The target is a group II intron maturase-specific domain-containing protein from Novosphingobium decolorationis.

Target sequence: MSIANKSLTRLKERLRAITRRNRGISLAAMIAQTNAFTTGWVTYYRHARAQTVLREIDSWLRRKLRCVRLKQCKRTMTIATFLRENGVPEWQAWIFALSGKGWWRLSGSPQAAHGMPNAWFDQAGLSSLALQHAALNRTGNRRDTQYVRPVV

Starting binder sequence: DEMFKGMMKVVKKMQEGVSEKEAIKMVKDFYEKNNYEYDKKDFKIAAKKILKGALEQLEEEEKKQ

Predicted starting complex, target first:
Amino acid sequence: MSIANKSLTRLKERLRAITRRNRGISLAAMIAQTNAFTTGWVTYYRHARAQTVLREIDSWLRRKLRCVRLKQCKRTMTIATFLRENGVPEWQAWIFALSGKGWWRLSGSPQAAHGMPNAWFDQAGLSSLALQHAALNRTGNRRDTQYVRPVV
Amino acid sequence: DEMFKGMMKVVKKMQEGVSEKEAIKMVKDFYEKNNYEYDKKDFKIAAKKILKGALEQLEEEEKKQ
């Protein structure tokens, strides 16, 4: 059993709304809102075969959040300093920050991924949809005695 | 990556005696020739950081030979 395309589209629409760049909230608050939504969503669809598509959504979500974090820096100097502090070689961080590309294009570059790798998101507390789904299915699909509802 | 290759060419010119001021102009010409957009406000600072870092990396690699 797989997840319907309409459900995946709605998931991404909700995640886009949560991760909009002009909300004026901290990245931590945005991650908390994301986690609250994705936990309920994954629990609701826990019986669906979804690992590949959920890994793709996880990657896309991390890129969205990288985009938010880079926009919060705003300026070339702030972007370069942020990436250098996160382990990107300084001159590569400056090439990246100087490029003047749009935020989405910047968020997909190797320097952004290097400065904000999966481990960086783990430390920031972002929950993976794929890992949550896998954890729920490790019980061998035994039915829990407790009722679990999706978060709205 | 063509952007990083272009910067290393400028750094090689600096080792050959081209001044920092001329090298910064070469970086600007490279960005404009290739239609790379850049932040004019921070360009000179950014170009200095790029050239200094790339030169240091090149010289460090040469010491290991």

Every structure and verdict on binding here was predicted by computer, not measured.

The first variant carried Glu37Asp in a binder loop, and it ranked higher than the starting design. Glu37 had rested against the target's Gly100 and formed a backbone-to-backbone hydrogen bond with it. Aspartate, one carbon shorter with the same charge, kept the bond but gave up the packing. The contacts do not explain the gain, but this became the working design.

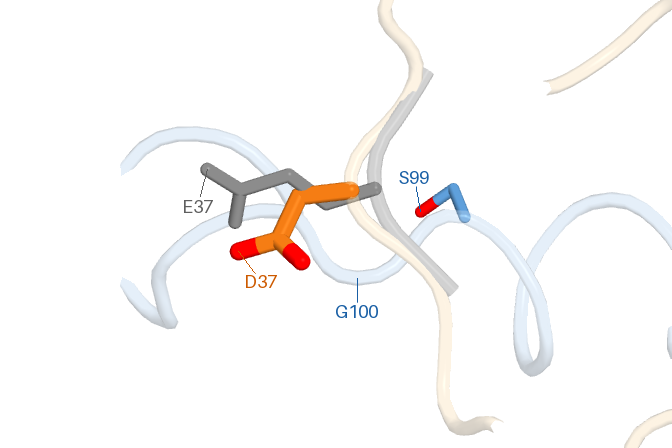
Glu37Asp beside the target's Ser99 and Gly100, with the old side chain in gray, the new one in orange and target residues in blue. The close-ups each come from a single predicted structure, whose polar contacts are dashed; the discussion ignores those that don't recur across predictions.

Tyr38Phe and Ile50Thr together made the binder far less likely to bind, by the model. Tyr38, in the loop, had lain against the target's Leu98, and Ile50, in the binder's third helix, against the target's Trp94 and Ile95. The variant could not be placed with confidence. A polar threonine plausibly suited that greasy patch poorly, though the lost tyrosine hydroxyl may also have mattered.

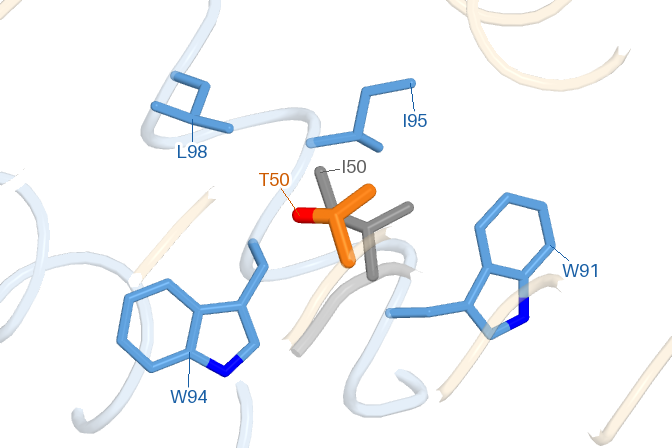
Ile50Thr with the target's Trp91, Trp94, Ile95 and Leu98.

With Asp37Ala and Gly53Leu, predicted affinity was far lower. Asp37 had held the backbone bond to the target's Gly100, while Gly53, in the third helix, only grazed the target's Trp91. No reliable complex emerged. Alanine can make the same backbone bond, so crowding by leucine is a reasonable suspect, but the mutations were not separated.

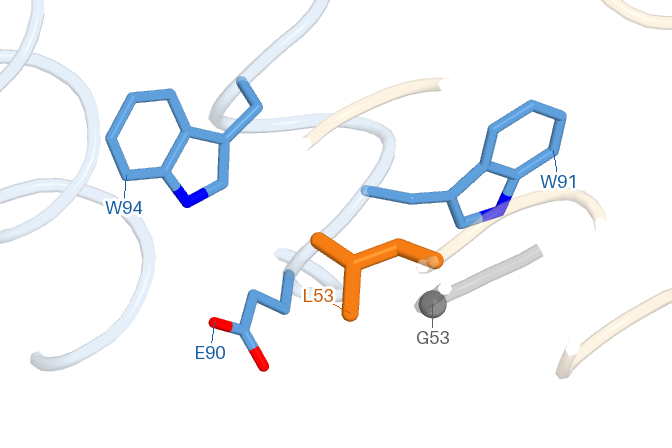
Gly53Leu near the target's Glu90, Trp91 and Trp94.

Asp42Lys greatly underperformed the working design in silico. The loop aspartate had made only light contact with the target's Thr76 and Met77, yet replacing it left the binding mode uncertain. The binder's Lys41 had been close to the target's Arg75 in the starting design, so more positive charge here may have added repulsion.

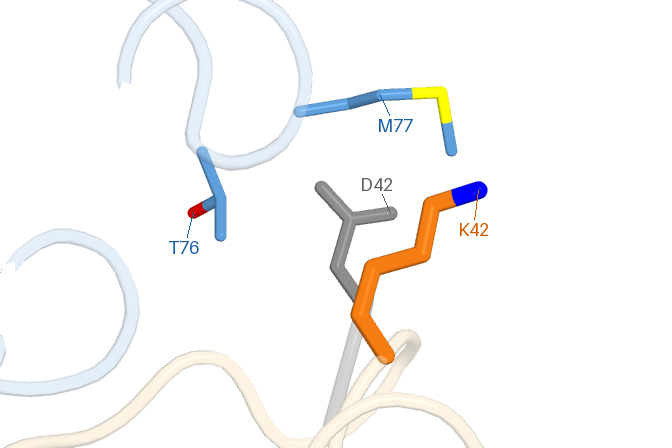
Asp42Lys beside the target's Thr76 and Met77.

Ala46Gln, in the third helix, gave a much poorer predicted binder. The alanine's methyl group had sat against the target's Trp94 and Leu98, and with glutamine the model found no dependable arrangement. A longer side chain ending in a polar amide was probably hard to accommodate against these hydrophobic residues.

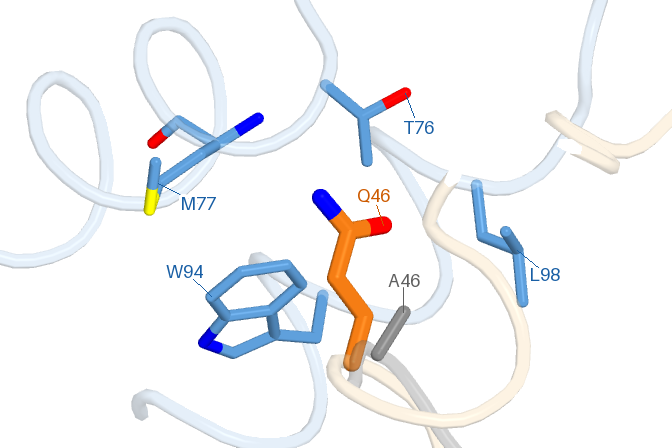
Ala46Gln, laid onto the earlier design's pose, with the target's Thr76, Met77, Trp94 and Leu98.

Tyr31Glu, in the second helix, ranked far lower than the working design. The tyrosine had covered the target's Leu98, whereas the glutamate variant had no convincing placement. Trading an aromatic ring for a charge likely removed a good partner for the leucine, since a carboxylate is costly to shield from water.

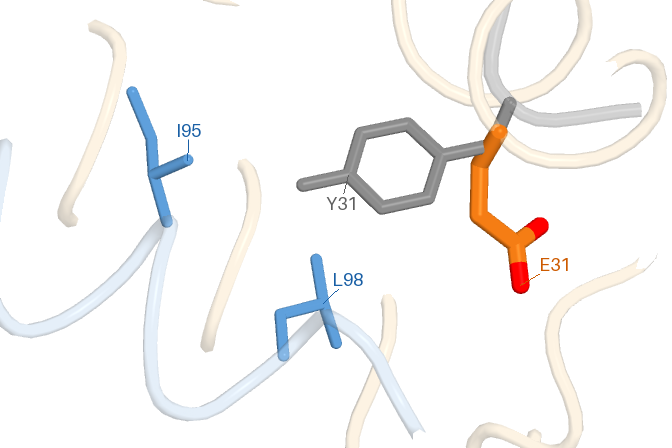
Tyr31Glu, laid onto the earlier design's pose, near the target's Ile95 and Leu98.

Predicted affinity was lower with Phe43Thr, in the third helix. Phenylalanine had packed against the target's Leu98, which the smaller threonine scarcely reached. The binder's Met8 also lost contact with the target's Trp91, hinting that the ring helped position other parts of the binder.

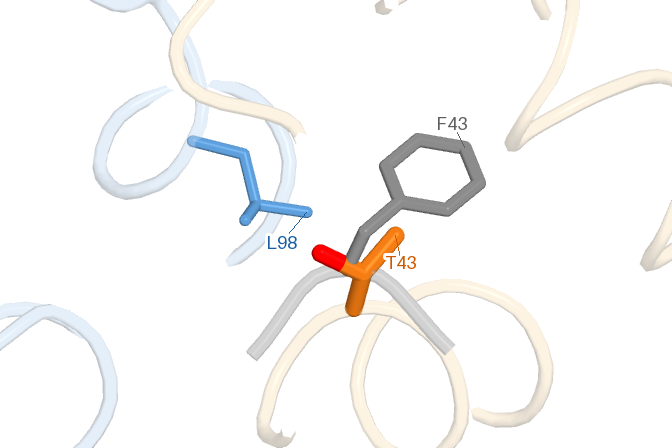
Phe43Thr next to the target's Leu98.

The pair Tyr36Leu and Ile50Val was much less likely to bind, by the model, than the working design. Tyr36, in the loop, had brushed the target's Ser99, and Ile50 had nestled against the target's Trp94 and Ile95. No trustworthy complex was predicted. Valine is hydrophobic but a carbon shorter, so it may have underfilled the site, although losing the ring at position 36 could equally have been responsible.

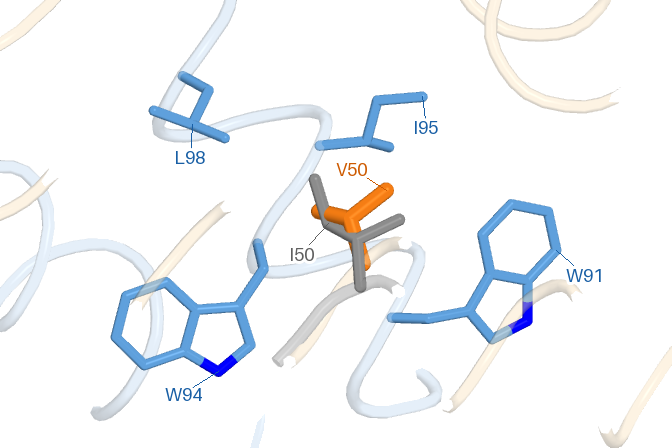
Ile50Val with the target's Trp91, Trp94, Ile95 and Leu98.

Combining Ala46Met with Lys49Trp produced a far poorer predicted binder. Both original residues had leaned on the target's Trp94 from the third helix, with Ala46 also meeting the target's Leu98. The variant had no well-defined binding mode. Enlarging both may have crowded Trp94, and tryptophan could not form the salt bridge that Lys49 had made with the target's Glu90 in the starting design.

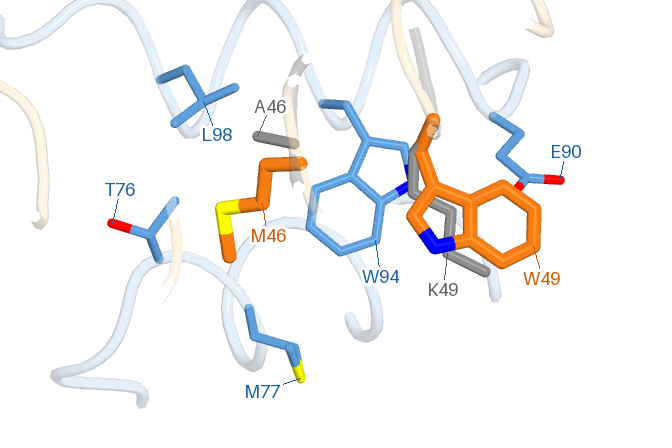
Ala46Met and Lys49Trp with the target's Thr76, Met77, Glu90, Trp94 and Leu98.

Tyr31Phe ranked about level with the working design and was not adopted. Phenylalanine lay against the target's Leu98 just as tyrosine had. Set beside the glutamate result, this suggested that the ring mattered more than the hydroxyl in this design.

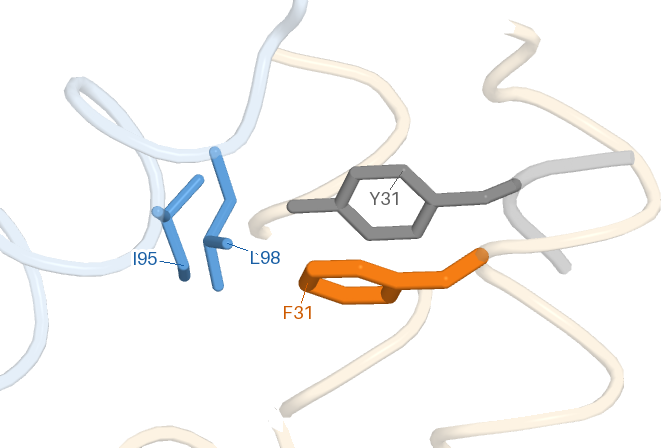
Tyr31Phe near the target's Ile95 and Leu98.

A variant with Ile45Leu and Ala46Phe underperformed in silico by a wide margin. Ile45, in the third helix, had no consistent target partner in the working design, while Ala46 met the target's Trp94 and Leu98. The model could not settle on a complex. Swapping a methyl for a ring was the more drastic change, but its effect was not isolated.

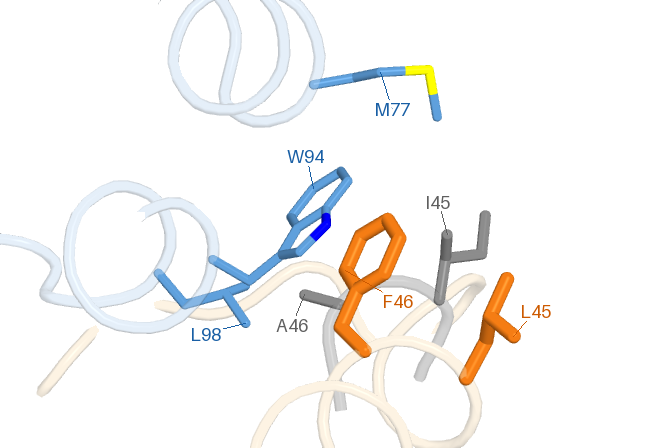
Ile45Leu and Ala46Phe with the target's Met77, Trp94 and Leu98.

Asp37Trp lowered the predicted affinity. Tryptophan kept the backbone bond to the target's Gly100 and added packing against it, while the binder's Phe4 lost touch with the target's Gln111. Both glutamate and tryptophan had thus packed against Gly100 and ranked below aspartate, suggesting that extra contact there brought little benefit.

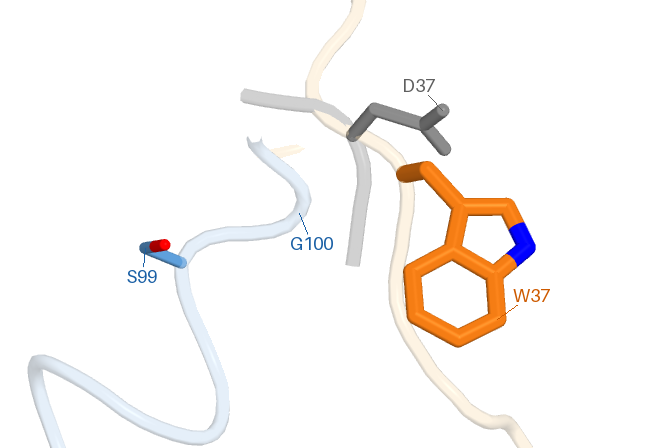
Asp37Trp beside the target's Ser99 and Gly100.

Tyr31Leu with Ala46Trp ranked lower than the working design. Leu31 failed to maintain the tyrosine's contact with the target's Leu98, while Trp46 met the target's Trp94 and Leu98 as alanine had. Elsewhere, the binder's Met3 reached Leu98, its Lys49 moved from Trp94 to the target's Glu90, and its Met8 left the target's Trp91. A large residue could therefore fit at position 46, apparently with some rearrangement, and either mutation may have caused the decline.

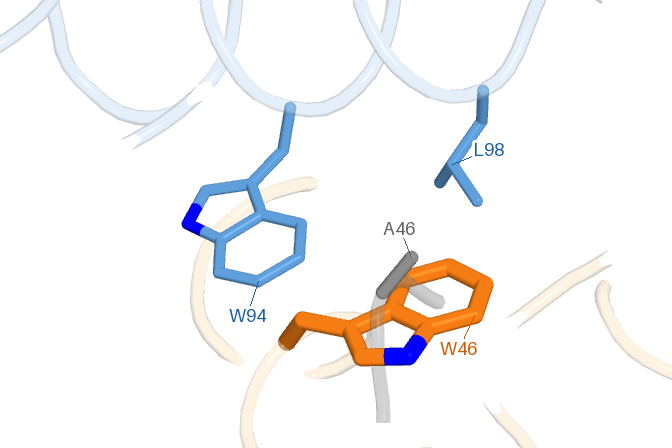
Ala46Trp against the target's Trp94 and Leu98.

Ala46Gly greatly outperformed the working design in silico. Where alanine had pressed against the target's Trp94 and Leu98, glycine made only glancing contact. Glycine usually destabilizes a helix, but removing the methyl may have let this one settle more comfortably against the target. That reading fits the poorer showing of every variant with a larger residue here, though size alone did not set their order. The mutation joined Asp37 in the working design.

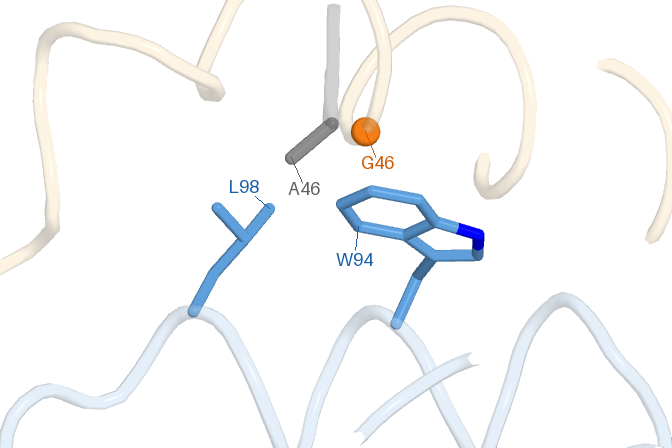
Ala46Gly against the target's Trp94 and Leu98.

Gly53Phe and Ala54Val left the binder far less likely to bind, by the model. These third-helix neighbors had faced the target's Trp91, glycine touching it lightly and alanine more fully. With both enlarged, the placement became unreliable. As with Gly53Leu, added bulk may have denied the tryptophan room, though neither position was tested alone.

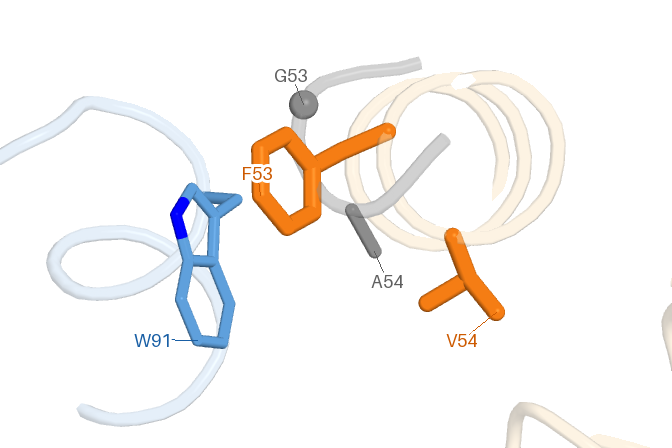
Gly53Phe and Ala54Val beside the target's Trp91.

Tyr36Phe together with Ile45Phe made a better predicted binder. In the working design, Tyr36 now rested on the target's Ser99 and Lys101, and Ile45 on the target's Trp94. Phe36 kept no steady target contact, but Phe45 reached the target's Met77 as well as Trp94, both good partners for an aromatic ring. The binder's Asp39 also gained packing and a backbone-to-backbone hydrogen bond with the target's Leu98. The credit could not be divided, and both mutations entered the working design.

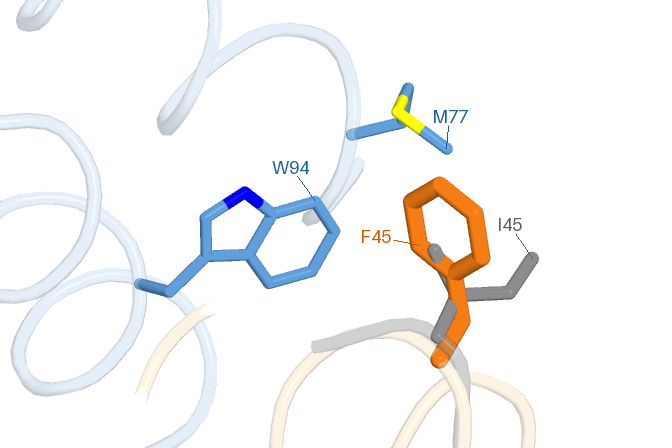
Ile45Phe with the target's Met77 and Trp94.

Predicted affinity fell sharply with Ile50Gly and Gln57His, both in the third helix. Gly50 only skimmed the target's Trp91, Trp94 and Ile95, where isoleucine had packed against the latter two. His57 stayed against Trp91 but lacked glutamine's hydrogen bond to it. The binder's Tyr31 lost a hydrogen bond to the Ile95 backbone, and its Asp39 lost those to the target's Thr76 and Leu98. Asp42 of the binder gained a salt bridge to the target's Arg75 and contact with Met77, apparently too little to compensate. Either mutation could have unsettled the interface.

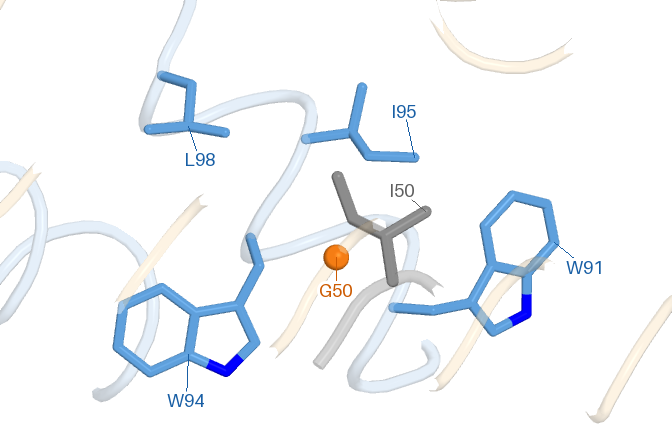
Ile50Gly with the target's Trp91, Trp94, Ile95 and Leu98.

Phe43Leu underperformed the working design in silico. Leucine actually packed against the target's Leu98, which Phe43 by now only grazed, and the binder's Met3 gained contact with the target's Ser99. However, the binder's Tyr31 lost its hydrogen bond to the target's Ile95 backbone, and its Asp39 lost those to Thr76 and Leu98. As with threonine, the losses elsewhere suggested that the ring supported the surrounding interface.

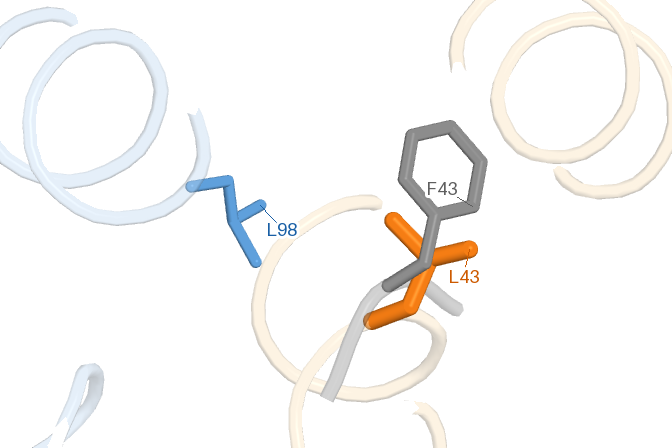
Phe43Leu next to the target's Leu98.

The best design overall carried Tyr36Phe, Glu37Asp, Ile45Phe and Ala46Gly. It ranked far higher than the starting design, and its interface was predicted with confidence.

Final binder sequence: DEMFKGMMKVVKKMQEGVSEKEAIKMVKDFYEKNNFDYDKKDFKFGAKKILKGALEQLEEEEKKQ

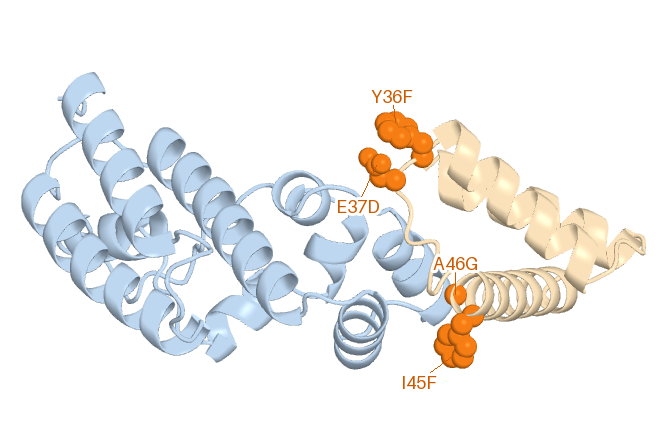
The whole final complex, with the target in pale blue, the binder in pale orange and side chains that differ from the start as orange spheres.

The predictions favor a binder that covers the target's hydrophobic helical face of Trp91, Trp94, Ile95 and Leu98 without crowding it. On the binder, that means aromatic rings at positions 31 and 43 near Leu98, glycine at 46, and probably isoleucine at 50 and phenylalanine at 45 around Trp94. Small residues at 53 and 54 appear to suit Trp91. The binder's Met3, Phe4, Met7 and Met8 completed the cover over Ile95 and Trp91, though they were never varied.

Around this patch, the predictions favor aspartate at binder positions 37 and 42. The best model also paired the binder's Asp39 with the target's Thr76 and Leu98 backbone, Tyr31 with the Ile95 backbone, Lys49 with Glu90, and Gln57 with Trp91. The results argue against negative charge at binder position 31, positive charge at 42, smaller residues at 43 and any side chain at 46. Less certainly, since the mutations came in pairs, they also argue against shrinking residue 50 or adding bulk at 53 and 54.